# Editing an antibody Fv against a DUF1858 domain-containing protein

The target is a DUF1858 domain-containing protein: MKLIKKEDKIGKVLKKFPQTAEIFNEFGLYCVGCMASEYETIEEGAKAHGKKDVEIEELVKKLNLKL

The starting Fv, with each chain numbered sequentially: VH: QVQLVQSGAEVKKPGSSVKVSCKASGYTFTNYVTEWVRQAPGQGLEWMGIIIVRRGKTDYNQRFKGRVTITADESTSTAYMELSSLRSEDTAVYYCARPTLGIMGGLALWGQGTLVTVSS VL: DIVMTQTPLSLSVTPGQPASISCRSSQSVVDDDGFTYLHWYLQKPGQSPQLLIYEGSNRVSGVPDRFSGSGSGTDFTLKISRVEAEDVGVYYCMQALEGRVTFGQGTKLEIK

Predicted complex (target, then binder):
């Protein structure tokens, strides 16, 4: 069962599952503690960092595996 | 020290515009959002809008949409709020504010306020 | 927009007596994940607002424990167990669901 979706806000995911910070950092979303994360979805943040759809799918998969 | 310092008080005529500045120091400006709130004399707090500094993305209170523009200059760590077509009802103290990380939208850091007086 | 309604709008309290302020929202300010987007501010005379209680019930560091917040959904309460002279000012509730902010009208607290 996947608890994390690309439409979820990055900040909510981090608050709910702090262990996911490691995966966000791995994908170059090193601004994990910044305010923008509370206003952006995983998909929005990843695209702002130049990630393609396939990379976003991989990110979400790894986030769920870290749970 | 972490702070927001705003530009000084202004007196404006109806129909003109005002641009209030808000300089951030003591934190990485681009990692935060900046929000604007005003307070007319003897009145309550009224949210004007927000900028996600890193993206330049804004959202406005619909009561001000079309008259308010919020911008940011990353090189000077300064946010700006411009209100156009001023009316006497726009006389207020204008605040910039910033949320604290991990508090969902709680505005923990506030500027000192800028009094804008609109009179003919 | 979510309308925030405070009652009472004015409160005159003898020092040492309790005070209670209600804040009601036109729709829930608790999201599907259970996060509460309701905050309380105090604006002392001549000062900028200051965050007092966040997410319904959490005191900001340095806020005396005589201040407490409670509630959920659409109905929230700020209580001061024993009012002191330094508590004078205007209290605001605020919601920030979906990044859009609205404030209650404010409750002016005075010492009599």
């Amino acid at each position: 069962m996947k608890l994390i979706k690309k439409e979820d806000k990055i900040g909510k995911v981090l608050k709910k599952f702090p262990q996911t910070a490691e995966i966000f950092n791995e994908f170059g979303l090193y601004c994990v503690g910044c305010m923008a994360s509370e206003y952006e979805t995983i998909e929005e943040g990843a695209k702002a960092h130049g990630k393609k759809d396939v990379e976003i799918e991989e990110l979400v998969k790894k986030l769920n595996l870290k749970l | 020290q972490v702070q927001l310092v705003q530009s000084g008080a202004e007196v404006k005529k109806p129909g003109s515009s005002v641009k209030v500045s808000c300089k951030a120091s003591g934190y990485t400006f681009t990692n935060y959002v900046t929000e604007w709130v005003r307070q007319a004399p003897g009145q309550g707090l009224e949210w004007m809008g927000i900028i996600i500094v890193r993206r330049g993305k804004t959202d406005y209170n619909q009561r001000f949409k079309g008259r308010v523009t919020i911008t940011a200059d990353e090189s000077t760590s300064t946010a700006y709020m411009e209100l156009s077509s001023l009316r006497s009802e726009d006389t207020a103290v204008y605040y910039c504010a910033r949320p604290t990380l991990g508090i969902m939208g709680g505005l923990a850091l506030w500027g000192q306020g800028t009094l804008v007086t609109v009179s003919s | 927009d979510i309308v925030m309604t405070q009652t009472p709008l004015s409160l005159s309290v003898t020092p040492g007596q309790p005070a209670s302020i209600s804040c009601r929202s036109s729709q829930s300010v608790v999201d599907d994940d259970g996060f509460t987007y309701l905050h309380w501010y105090l604006q002392k005379p001549g000062q900028s607002p200051q965050l007092l209680i966040y997410e319904g019930s959490n005191r900001v560091s340095g806020v005396p424990d005589r201040f407490s917040g409670s509630g959920s959904g659409t109905d929230f309460t700020l209580k001061i167990s024993r009012v002191e002279a330094e508590d004078v000012g205007v209290y605001y509730c605020m919601q920030a669901l979906e990044g859009r902010v609205t404030f209650g009208q404010g409750t002016k607290l005075e010492i009599k």

All structures and binding outcomes here are computed predictions, not measurements.

## Step 1: light D31N + light E55I

Per the model, binding after light D31N + E55I moves downward from the starting baseline. Light D31 and E55 form salt bridges with target K12 and K15, respectively, and both replacements are uncharged. Losing those pairings is a likely cause, but the variant cannot be placed reliably, so its contacts are unknown.

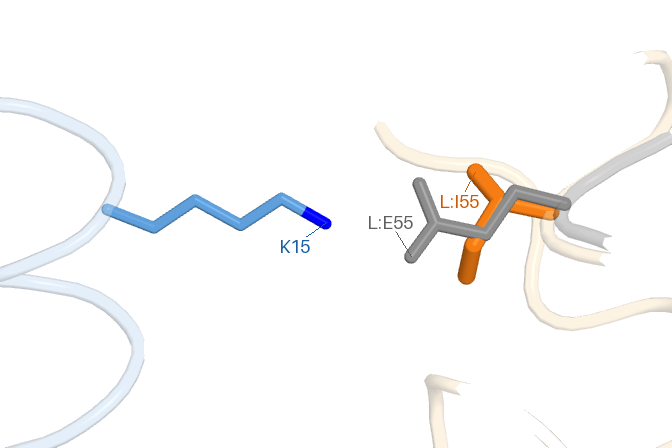
Light E55I near target K15, overlaid on the earlier pose, with the old side chain gray, the new one orange and the target blue. Each close-up shows one of several predicted models, with close polar atoms joined by dashes; only those that persist from model to model count as bonds in the text.

## Step 2: heavy L101K + light G99T

The heavy L101K + light G99T pair boosts predicted affinity. Heavy K101 keeps leucine's packing against target G33 and M35 and adds a hydrogen bond to the G33 backbone. Light T99 rests against target Y39, which glycine only grazes, although heavy E35 loses its hydrogen bond to that tyrosine. Either edit could be responsible, and both enter the baseline.

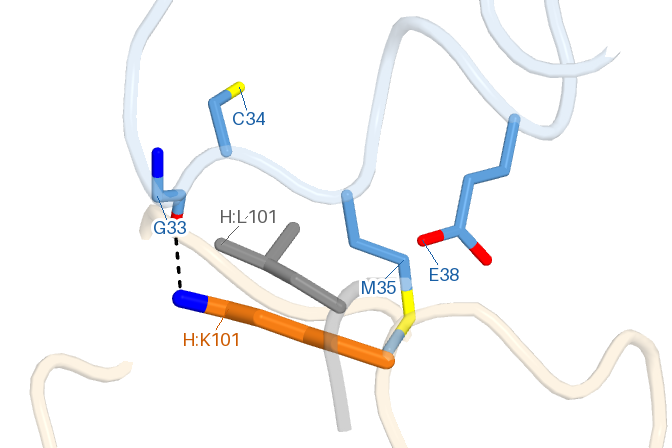
Heavy L101K with target G33, C34, M35 and E38.

## Step 3: heavy R55M + heavy K101Y

When it comes to heavy R55M + K101Y, modelled binding gets worse. Methionine still touches target E40 but cannot replace arginine's salt bridge to it. Tyrosine covers target G33 and M35 without lysine's backbone hydrogen bond. New hydrogen bonds form elsewhere, apparently without making up for these losses, and the baseline stands.

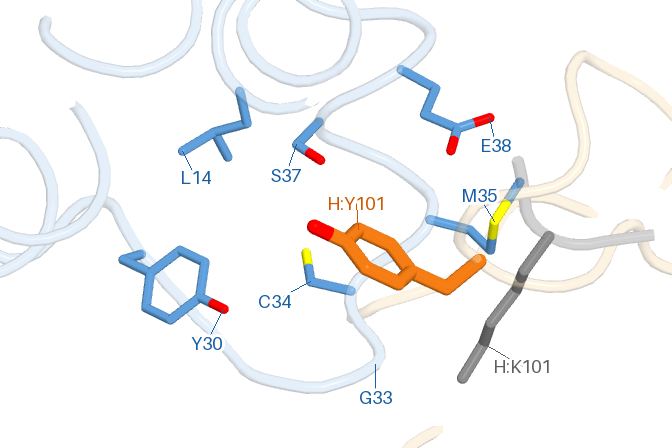
Heavy K101Y among target residues including G33, M35 and E38.

## Step 4: heavy K101S + heavy M104F

Predicted affinity for heavy K101S + M104F is compromised. The short serine reaches target M35 but no longer G33, while phenylalanine trades methionine's contact with target Y39 for G11, K12, K15 and E38. Touching more residues need not mean fitting better, though the cost cannot be assigned to one edit.

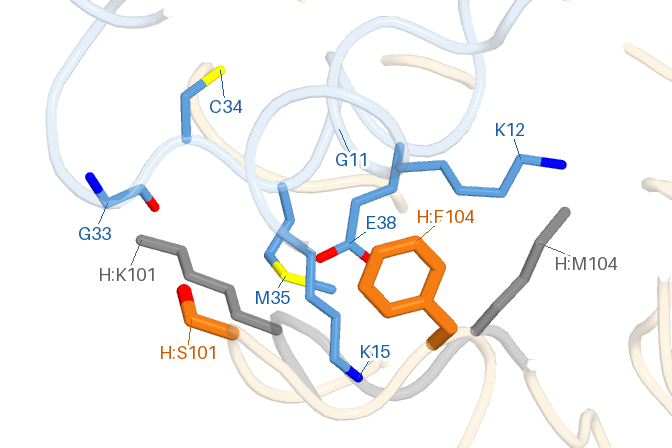
Heavy K101S + M104F with target K12, K15, G33, M35 and E38.

## Step 5: light D31L + light F35Y

The binder bearing light D31L + F35Y is predicted to perform like the baseline. Leucine gives up the salt bridge to target K12, and the new ring keeps K15 but leaves K12. Light D33 also loses its salt bridges, while light D32 pairs with target K16 and light E98 with target K9. Those neighbouring acids may compensate. Neither edit is kept.

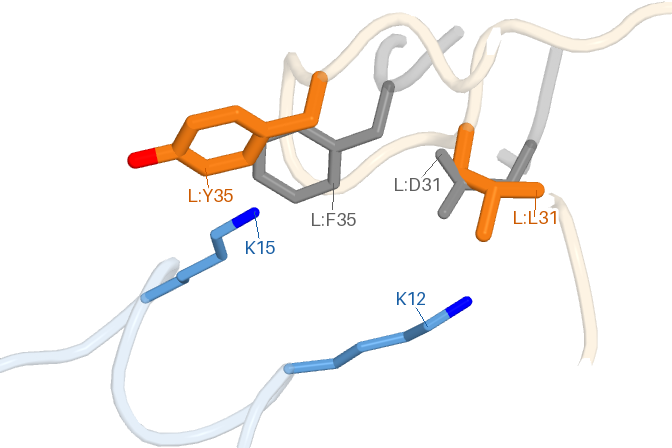
Light D31L + F35Y beside target K12 and K15.

## Step 6: heavy K101N + heavy M104F

In the presence of heavy K101N + M104F, computed binding appears diminished. Asparagine preserves the hydrogen bond to target G33 but loses M35, and phenylalanine again leaves target Y39 for the patch around K12 and K15. As the edit shared with step 4, heavy M104F is the natural suspect, although neither step isolates it.

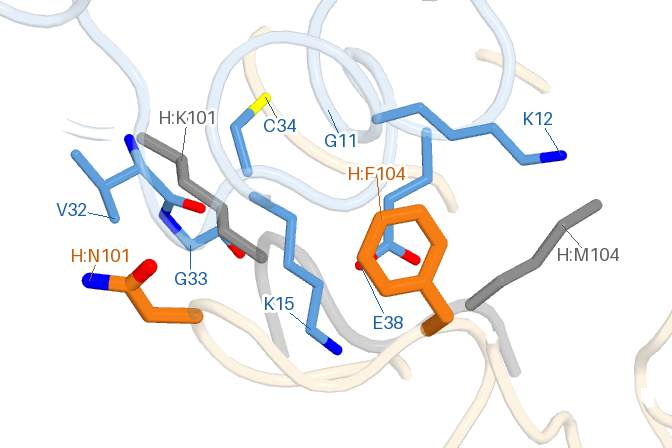
Heavy K101N + M104F with target K12, K15, G33 and E38, the old binder overlaid on the new pose.

## Step 7: light D33Y

Per the model, light D33Y moves binding upward from the baseline. Aspartate forms salt bridges with target K12 and K16. Tyrosine lies against both, extends to target V13 and F17, and hydrogen bonds to D8, with a backbone hydrogen bond to K16 as well. The site seems to suit a ring that covers nonpolar surface while offering a polar tip. The edit joins the baseline.

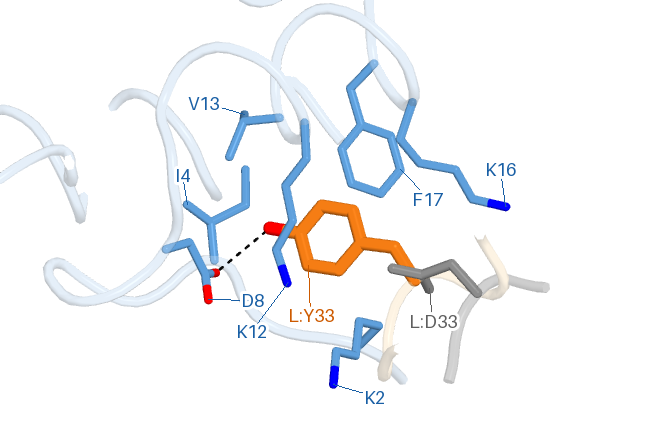
Light D33Y with target D8, K12, V13, K16 and F17.

## Step 8: light T99K

The light T99K edit leaves predicted affinity intact. In this baseline, threonine only brushes target K9 and Y39, and lysine finds no lasting partner. There seems to be little at stake either way, so threonine stays.

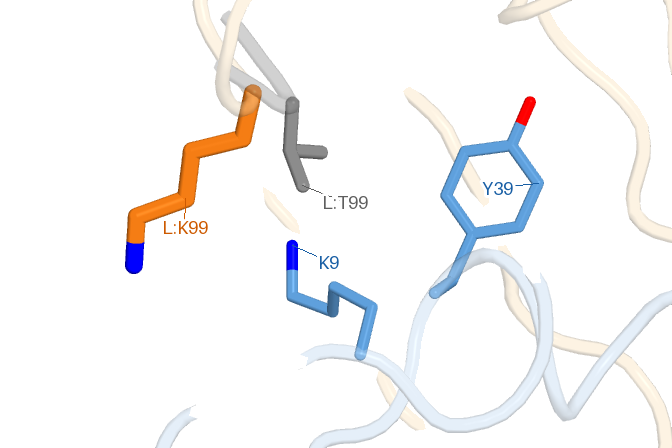
Light T99K with target K9 and Y39.

## Step 9: heavy R55H + light D32E

With heavy R55H + light D32E, predicted binding gets worse. Histidine, usually uncharged, offers target E40 a hydrogen bond in place of a salt bridge. The longer light-chain acid swaps target K5 and K12 for K2 but remains near the negative D8, and light Y33 loses some packing. Either edit could account for the decline.

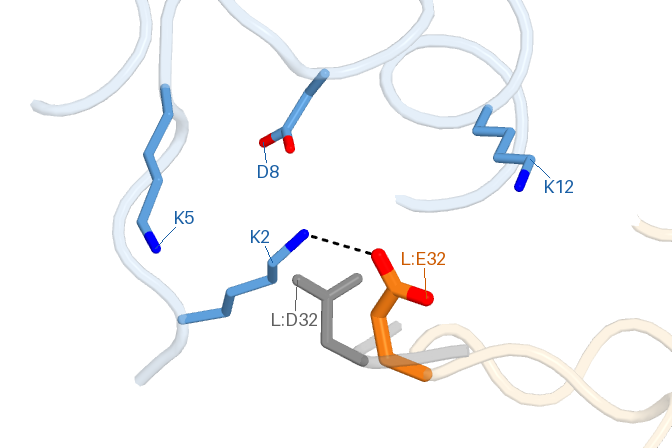
Light D32E with target K2, K5, D8 and K12.

## Step 10: light Y33R + light F35Y

Computed affinity for light Y33R + F35Y is reduced. Arginine pairs with target D8 and hydrogen bonds to the L3 backbone, but abandons tyrosine's broad packing. Light Y35 only skims target K12, K15 and K16, where phenylalanine sits snugly. The lost aromatic coverage probably outweighs the new polar contacts.

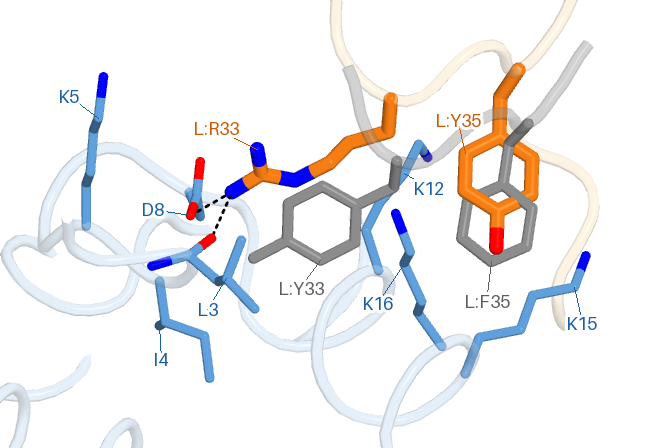
Light Y33R + F35Y with target L3, D8, K12, K15 and K16.

## Step 11: light D32I + light Y33R

The binder bearing light D32I + Y33R falls far below the baseline in predicted binding. Arginine makes the same trade as before, and isoleucine drops the salt bridges to target K5 and K12 without finding a stable contact. Stripping interactions from adjacent loop positions may explain the size of the fall.

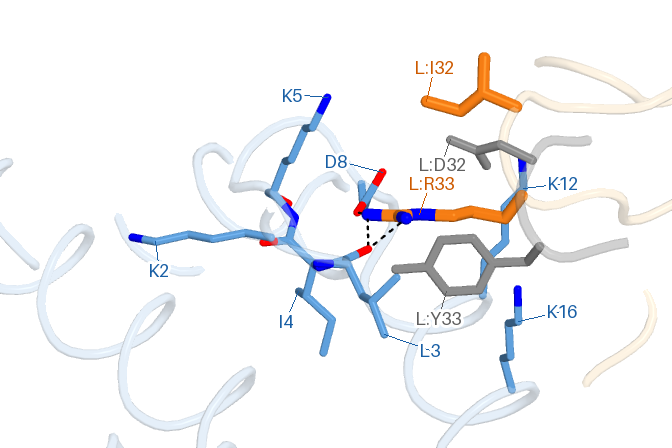
Light D32I + Y33R with target L3, K5, D8, K12 and K16.

## Step 12: heavy V33L

With heavy V33L present, modelled binding appears diminished. Valine touches target M35 and Y39, whereas leucine keeps only Y39. Heavy I52 also comes away from target A36 and Y39, and heavy K101 loses its hydrogen bond to target G33. This suggests a tight spot where one extra carbon displaces the neighbours.

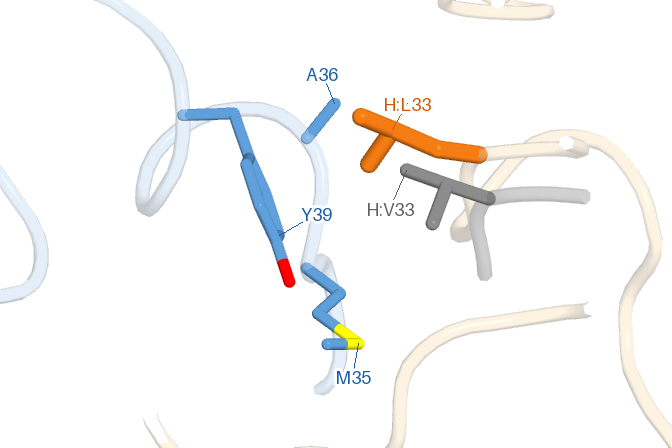
Heavy V33L beside target M35, A36 and Y39.

## Step 13: heavy N31G

Per the model, binding after heavy N31G moves neither up nor down. Asparagine's contacts with target G33 and C34 disappear, but the backbone-to-backbone hydrogen bond with M35 survives. That bond needs no side chain, which may explain the tolerance. The baseline keeps asparagine.

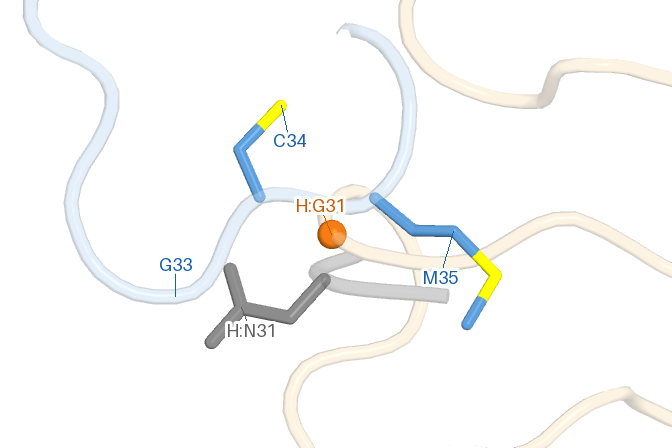
Heavy N31G with target G33, C34 and M35.

## Step 14: heavy K57Y + light Y33I

The heavy K57Y + light Y33I pair compromises predicted affinity. Heavy Y57 loses lysine's salt bridge to target E44 and gains nothing lasting. Light I33 retains target K12 and K16 but no longer reaches D8, V13 or F17. Both losses are plausible causes.

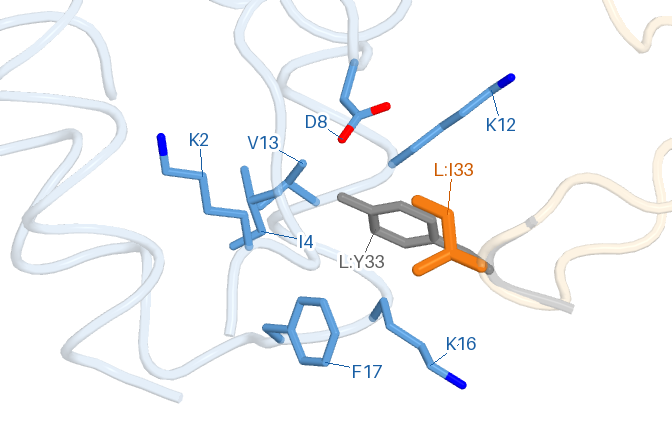
Light Y33I with target D8, K12, V13, K16 and F17.

## Step 15: heavy K101S + light T99G

As for heavy K101S + light T99G, predicted binding stays where it is. Serine keeps target M35 while losing G33 and C34, and light position 99 is marginal with either residue. The lysine's hydrogen bond therefore looks dispensable here, adding to the suspicion of heavy M104F in step 4. The baseline is unchanged.

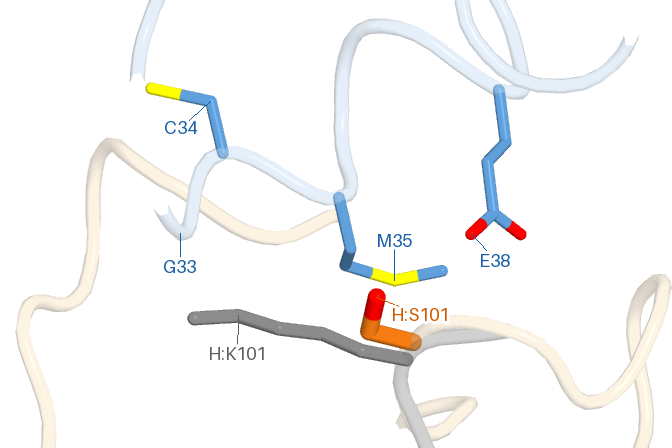
Heavy K101S with target G33, C34, M35 and E38.

## Step 16: heavy Y32N + light D32K

Predicted affinity for heavy Y32N + light D32K is improved. Light D32 pairs with target K5 and K12 but sits close to the like-charged D8. Lysine instead forms a salt bridge with D8, touches target L3 and hydrogen bonds to its backbone. Heavy position 32 contacts target M35 either way. The charge reversal is thus the likelier contributor, though it is not tested alone. Both edits are carried forward.

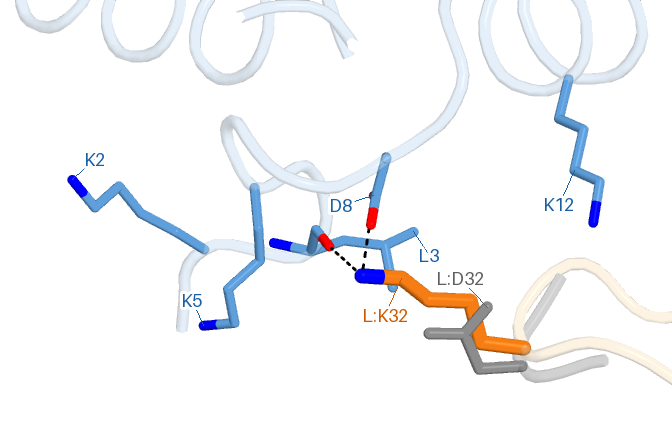
Light D32K with target K2, L3, K5, D8 and K12.

## Step 17: light Y33D

The binder bearing light Y33D is predicted to underperform the baseline by a wide margin. Aspartate recovers its salt bridges to target K12 and K16 but surrenders the ring's packing, including L3, V13 and F17. Light K32 also loses its hydrogen bond to target L3 and its packing against D8, suggesting that tyrosine helps position its neighbour.

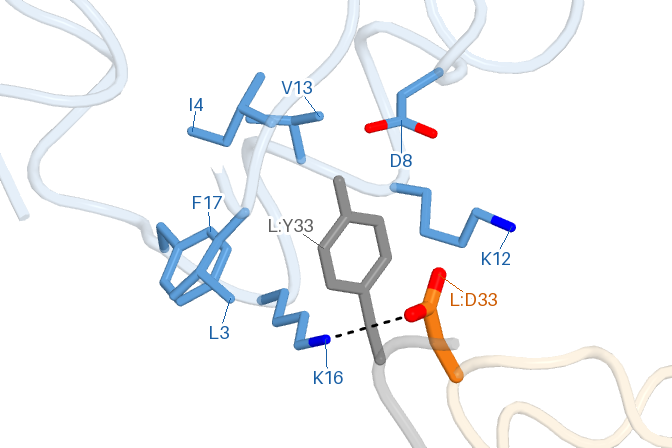
Light Y33D with target L3, D8, K12, V13, K16 and F17.

## The resulting design and what the target wants

The best design is the baseline from step 16, carrying heavy Y32N + L101K and light D32K + D33Y + G99T. Its predicted binding is far better than the start's, with moderate confidence in the modelled interface.

Its sequence: VH: QVQLVQSGAEVKKPGSSVKVSCKASGYTFTNNVTEWVRQAPGQGLEWMGIIIVRRGKTDYNQRFKGRVTITADESTSTAYMELSSLRSEDTAVYYCARPTKGIMGGLALWGQGTLVTVSS VL: DIVMTQTPLSLSVTPGQPASISCRSSQSVVDKYGFTYLHWYLQKPGQSPQLLIYEGSNRVSGVPDRFSGSGSGTDFTLKISRVEAEDVGVYYCMQALETRVTFGQGTKLEIK

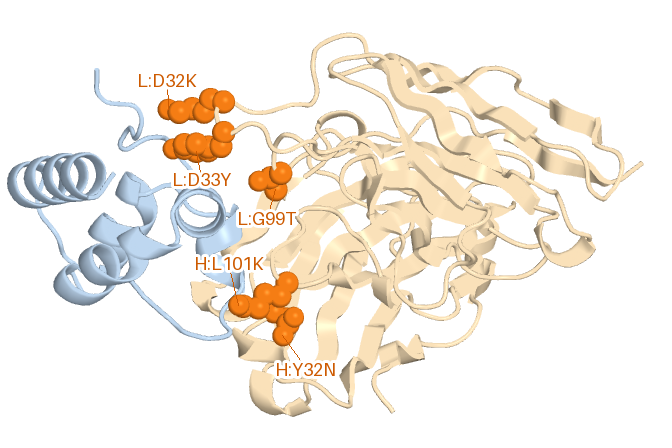
The final complex, with the target pale blue, the binder pale orange and side chains that differ from the start as orange spheres.

The predictions most clearly favor tyrosine at light 33, spanning target K12, V13, K16 and F17 and hydrogen bonding to D8. Beside it, they lean toward lysine at light 32, facing target D8. Light D31 and E55 supply acids for target K12 and K15, although the first can be replaced in at least one setting, and light F35 covers target K15 and K16.

On the heavy chain, they favor compact V33 against target M35 and Y39. Paired edits also point to flexible M104 near target Y39, and to positive R55 and K57 opposite target E40 and E44. Heavy 31, heavy 101 and light 99 look more forgiving.

The changes to avoid, going by these predictions, are replacing light Y33 even to gain salt bridges, adding bulk at heavy 33 or probably heavy 104, neutralizing light D31 and E55 together, and, more tentatively, removing the positive charge at heavy 55 or 57.